Student: How does a binder grip a site where greasy helical side chains sit beside acidic groups and a loop's exposed backbone? My target is a bacterial putative Fis-like DNA-binding protein.

Its sequence is: MDTIELEPVKTNYNPNPAMSDPIQNQTLRECVHRALQNYFAQLEGHPPANVYEMVLAEIEVPLLQVVLKYTKGNQSKAAILLGLSRGTLRKKIKLYNIDQY

My starting nanobody, numbered sequentially rather than by an antibody scheme, is: EVQLVESGGGLVQAGESLRLSCAASGSIFRIYEMGWYRQPPGKQREGVAAISSDGDLWYAESVKGRFAISKANAKNTVYLQMNSLRPEDTAVYYCKVVQSLKFYWGQGTQVTVSS

Tutor: It has to cover nonpolar surface while offering partners to any polar groups it buries. Every structure and binding change we discuss is computed, not measured.

Student: How does K102R in the binder look for binding?

Tutor: Unremarkable, with predicted binding unchanged. Neither lysine nor arginine at this CDR3 position keeps a lasting contact with the target, so the starting sequence remains our working design.

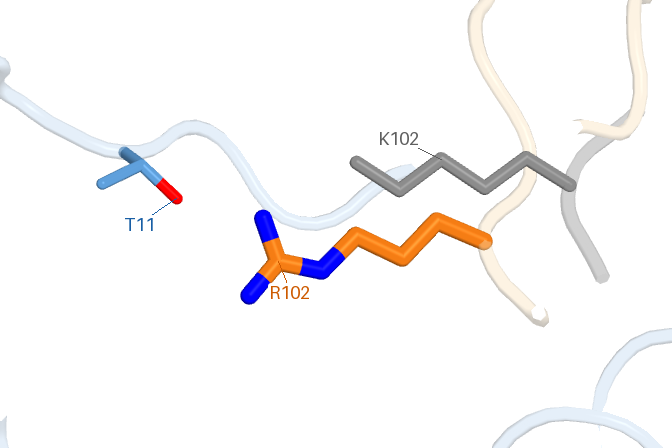
K102R is shown with target T11, with the old side chain gray, the new one orange and target residues blue. Dashes in these pictures mark polar contacts in a single prediction; the discussion ignores those that don't recur across predictions.

Student: Weaker or stronger: the binder with Y32I?

Tutor: Neither, by prediction. In CDR1, tyrosine rests against target E53 and M54, while isoleucine meets N50 and M54. One patch of packing may simply substitute for another. Tyrosine stays.

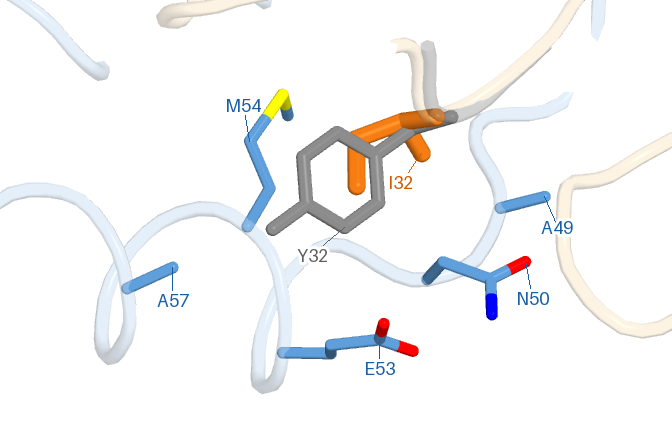
Y32I is shown with target N50, E53 and M54.

Student: Can you tell me whether S100N improves or worsens binding?

Tutor: Worsens it, in the model. This CDR3 serine hydrogen-bonds to target E58. The mutant cannot be placed reliably, so disruption of that bond is only a guess. We keep serine.

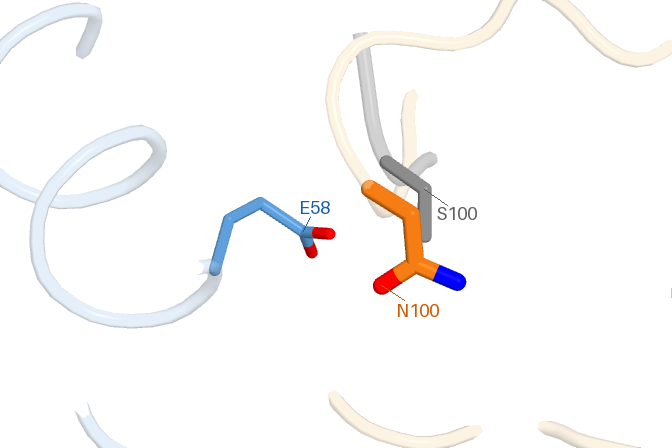
S100N is shown with target E58.

Student: What does F103H do to affinity?

Tutor: Raises it, as computed. Histidine preserves this CDR3 position's packing against target Y39, Q42 and L43, and adds a hydrogen bond to the Y39 backbone. A ring with polar nitrogens can do both jobs, which probably explains the gain. Binder Y37 also gains a hydrogen bond to target H46. F103H joins the working design.

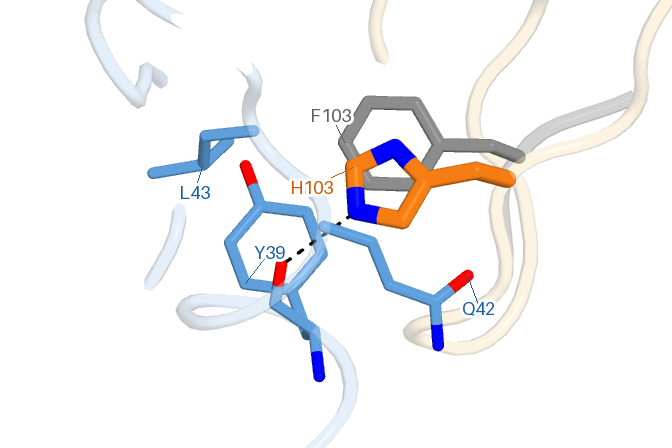
F103H is shown with target Y39, Q42 and L43.

Student: I'm deciding whether to order D54W with S100R. Does it bind better or worse than the working design?

Tutor: Worse; predicted binding drops. D54 in CDR2 hydrogen-bonds to target N50, despite the like charge of nearby E53, and binder S100 bonds to target E58. Both become much bulkier, but without a trustworthy structure or separate mutants, neither can be blamed. Neither is kept.

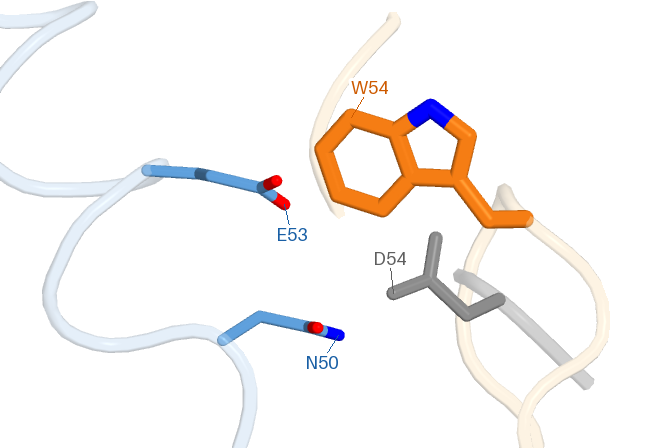
D54W is shown with target N50 and E53.

Student: How does R30S with E33Q look?

Tutor: Promising: modelled binding improves. Both lie in CDR1. Serine gives up arginine's hydrogen bond to the target's L95 backbone. Glutamate only grazes target H46, P47 and A49, whereas glutamine, a hydrogen-bond donor, bonds to the P47 backbone. The binder's own A49 backbone also gains a bond to target H46. Both replacements carry forward, and the credit belongs to the pair.

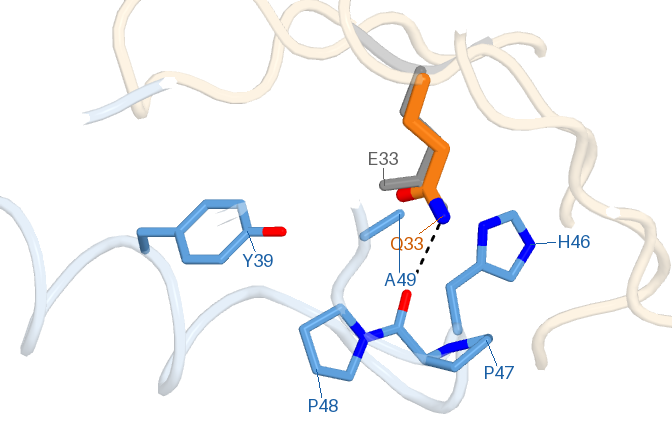
E33Q is shown with target H46, P47 and A49.

Student: Weaker or stronger with A50Q and L101M?

Tutor: Neither, the model suggests. In CDR2, glutamine retains alanine's contact with target H46 and adds hydrogen bonds to it and to the P47 backbone. In CDR3, methionine touches target A35, L36, M54 and V55 as leucine does, but trades Y39 for E58. Extra bonds may merely repay the cost of shedding water, or the replacements may offset each other. We adopt neither.

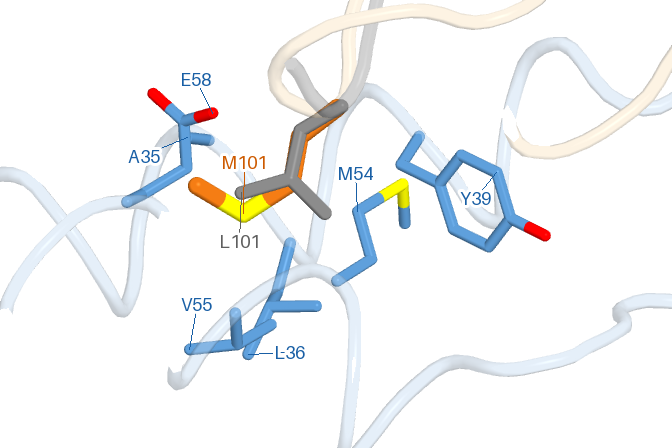
L101M is shown with target L36, Y39, M54, V55 and E58.

Student: Does S100Y improve or worsen binding?

Tutor: Worsens it, by prediction. Tyrosine leans against target E58 without serine's hydrogen bond, and extra packing elsewhere apparently fails to compensate. Serine remains.

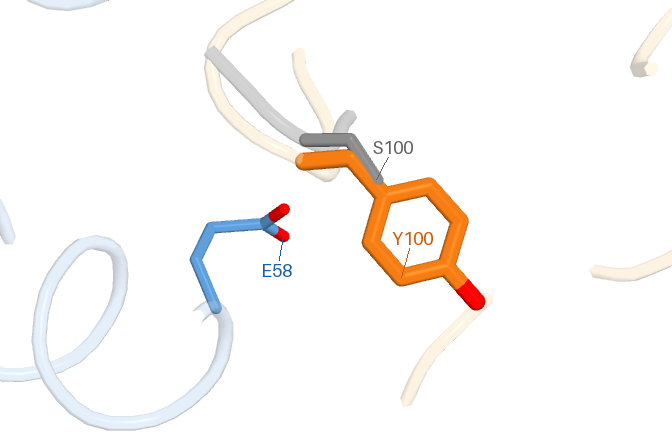
S100Y is shown with target E58.

Student: What does H103F do to affinity?

Tutor: Lowers it, in the model. Phenylalanine still covers target Y39, Q42 and L43 but cannot hydrogen-bond to the Y39 backbone. This reversal supports the idea that the bond matters, and histidine stays.

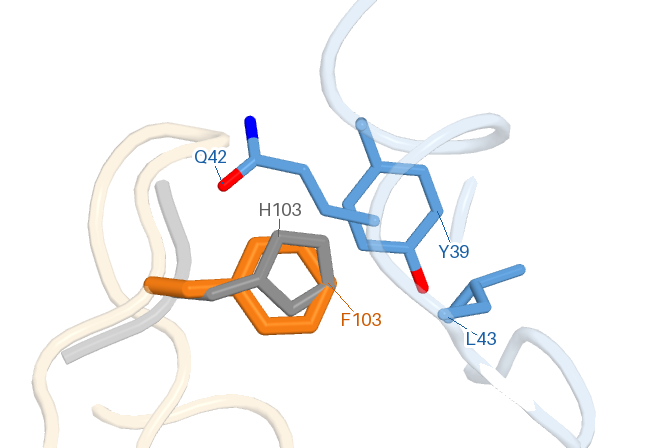
H103F is shown with target Y39, Q42 and L43.

Student: If I order V98P, should I expect better or worse binding?

Tutor: Far worse; predicted binding drops sharply. This CDR3 valine touches target Y39 and M54, while proline reaches only Y39. The bond from the binder's A49 backbone to target H46 also disappears. Proline restricts the backbone and lacks an amide hydrogen, so it may distort the loop's base. We keep valine.

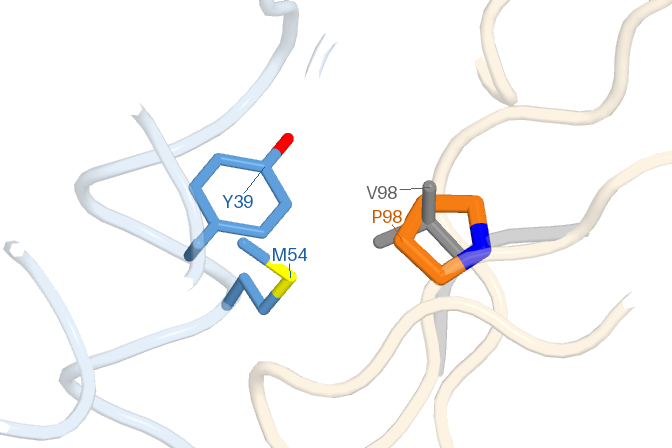
V98P is shown with target Y39 and M54.

Student: How does S100F look for binding?

Tutor: Very poor; computed binding deteriorates greatly. Phenylalanine lies against target E58 with no hydroxyl to offer. That carboxylate seems to prefer a small hydrogen-bonding partner to a nonpolar ring, so serine is retained.

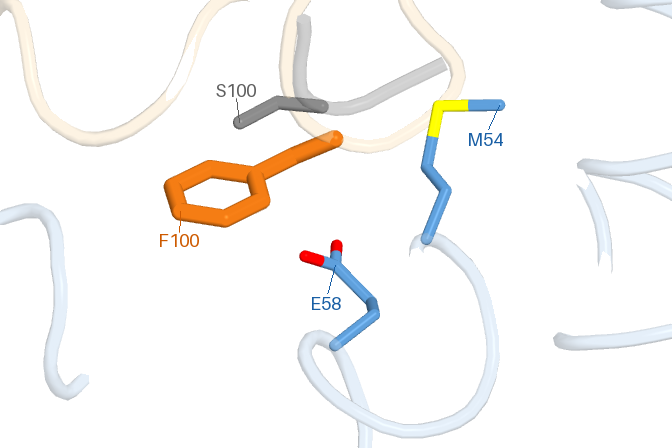
S100F is shown with target M54 and E58.

Student: Weaker or stronger with Y32L?

Tutor: Weaker, by prediction. Leucine keeps target M54 and exchanges E53 for N50. Isoleucine makes the same exchange without penalty in the starting design, so these contacts don't explain the loss. The working design is unchanged.

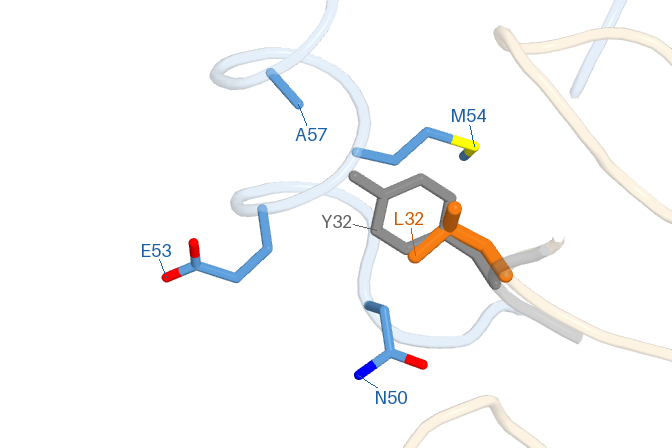
Y32L is shown with target N50, E53 and M54.

Student: Does W58M improve or worsen binding?

Tutor: Worsens it severely, as modelled. This CDR2 tryptophan lies against target H46 and P47. A flexible methionine plausibly cannot replace that broad, flat surface, though the mutant's placement is uncertain. Tryptophan stays.

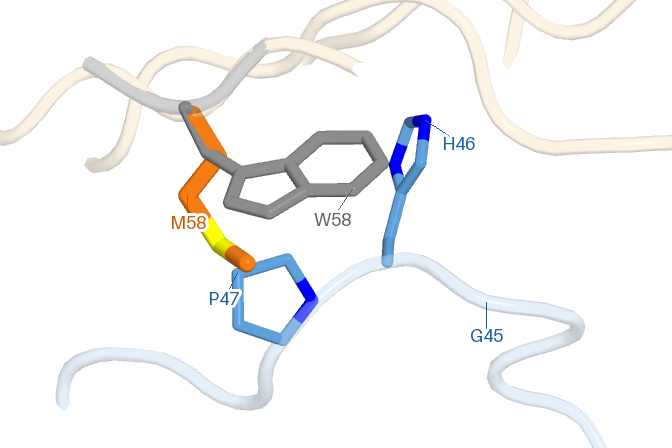
W58M is laid onto the earlier design's pose, with target G45, H46 and P47.

Student: What do Y32N and S100Y together do to affinity?

Tutor: Lower it greatly, the model predicts. Asparagine keeps target M54 but loses E53, while the new tyrosine meets target A57 and E58 without serine's hydrogen bond. Binder V98 also loses target M54. S100Y is unfavorable alone, but the pair cannot tell us how Y32N behaves by itself. The mutant is set aside.

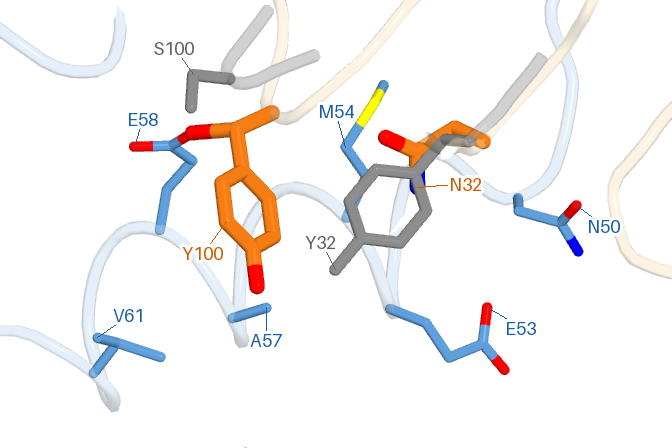
S100Y and Y32N are shown with target E53, M54, A57 and E58.

Student: Suppose I order Y32N alone. Better or worse than the working design?

Tutor: Better; predicted binding improves. Asparagine gives up tyrosine's contact with target E53 but retains M54 and hydrogen-bonds to the target's A49 backbone. Binder F29 also gains contact with target V61. The new bond, absent with isoleucine, leucine and the double mutant, may explain the benefit. A replacement from a losing pair can thus help alone, and Y32N is adopted.

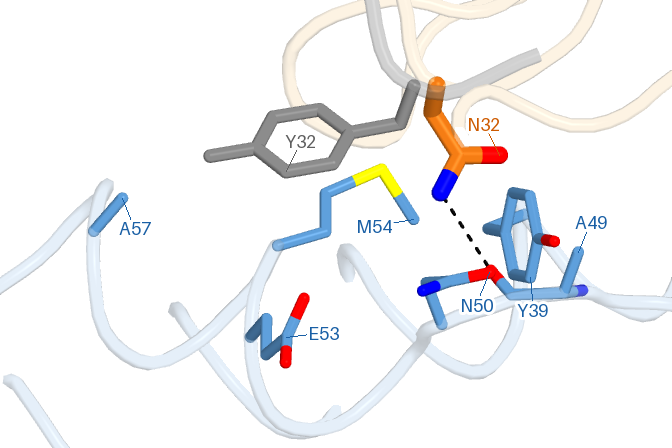
Y32N is shown with target A49, E53 and M54.

Student: How does H103N look for binding?

Tutor: Very poor; predicted binding falls steeply. Asparagine hydrogen-bonds to target Q42 but loses both the Y39 backbone bond and the packing against Y39, Q42 and L43. Polarity alone appears insufficient, so histidine remains.

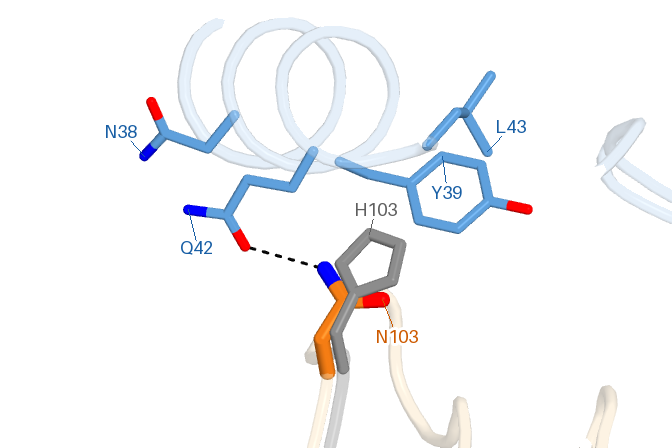
H103N is shown with target Y39, Q42 and L43.

Student: Which design comes out best overall?

Tutor: The one carrying R30S, Y32N, E33Q and F103H. It is predicted to bind far better than the start, and its interface is modelled with confidence.

Its sequence is: EVQLVESGGGLVQAGESLRLSCAASGSIFSINQMGWYRQPPGKQREGVAAISSDGDLWYAESVKGRFAISKANAKNTVYLQMNSLRPEDTAVYYCKVVQSLKHYWGQGTQVTVSS

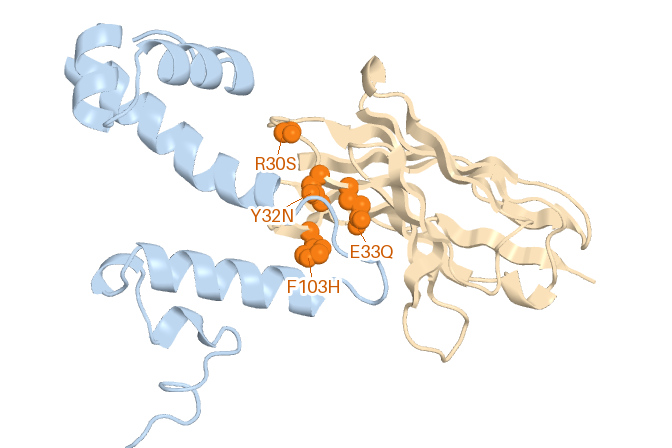
The final complex is shown with the target pale blue, the binder pale orange and side chains that differ from the start as orange spheres.

Student: So what does this target want from a binder?

Tutor: The predictions favor nonpolar packing supported by well-placed hydrogen bonds. Binder V98 and L101 cover the helical patch around target Y39 and M54, while a broad aromatic at binder position 58 covers target H46 and P47. The target's backbone is best served by histidine at 103, which both packs and bonds, a short amide at 32, and possibly glutamine at 33, seen only alongside R30S. Position 100 favors a small hydroxyl facing target E58.

They argue against larger residues at 100, proline at 98, methionine at 58, leucine at 32, and sacrificing either the ring or the hydrogen bond at 103.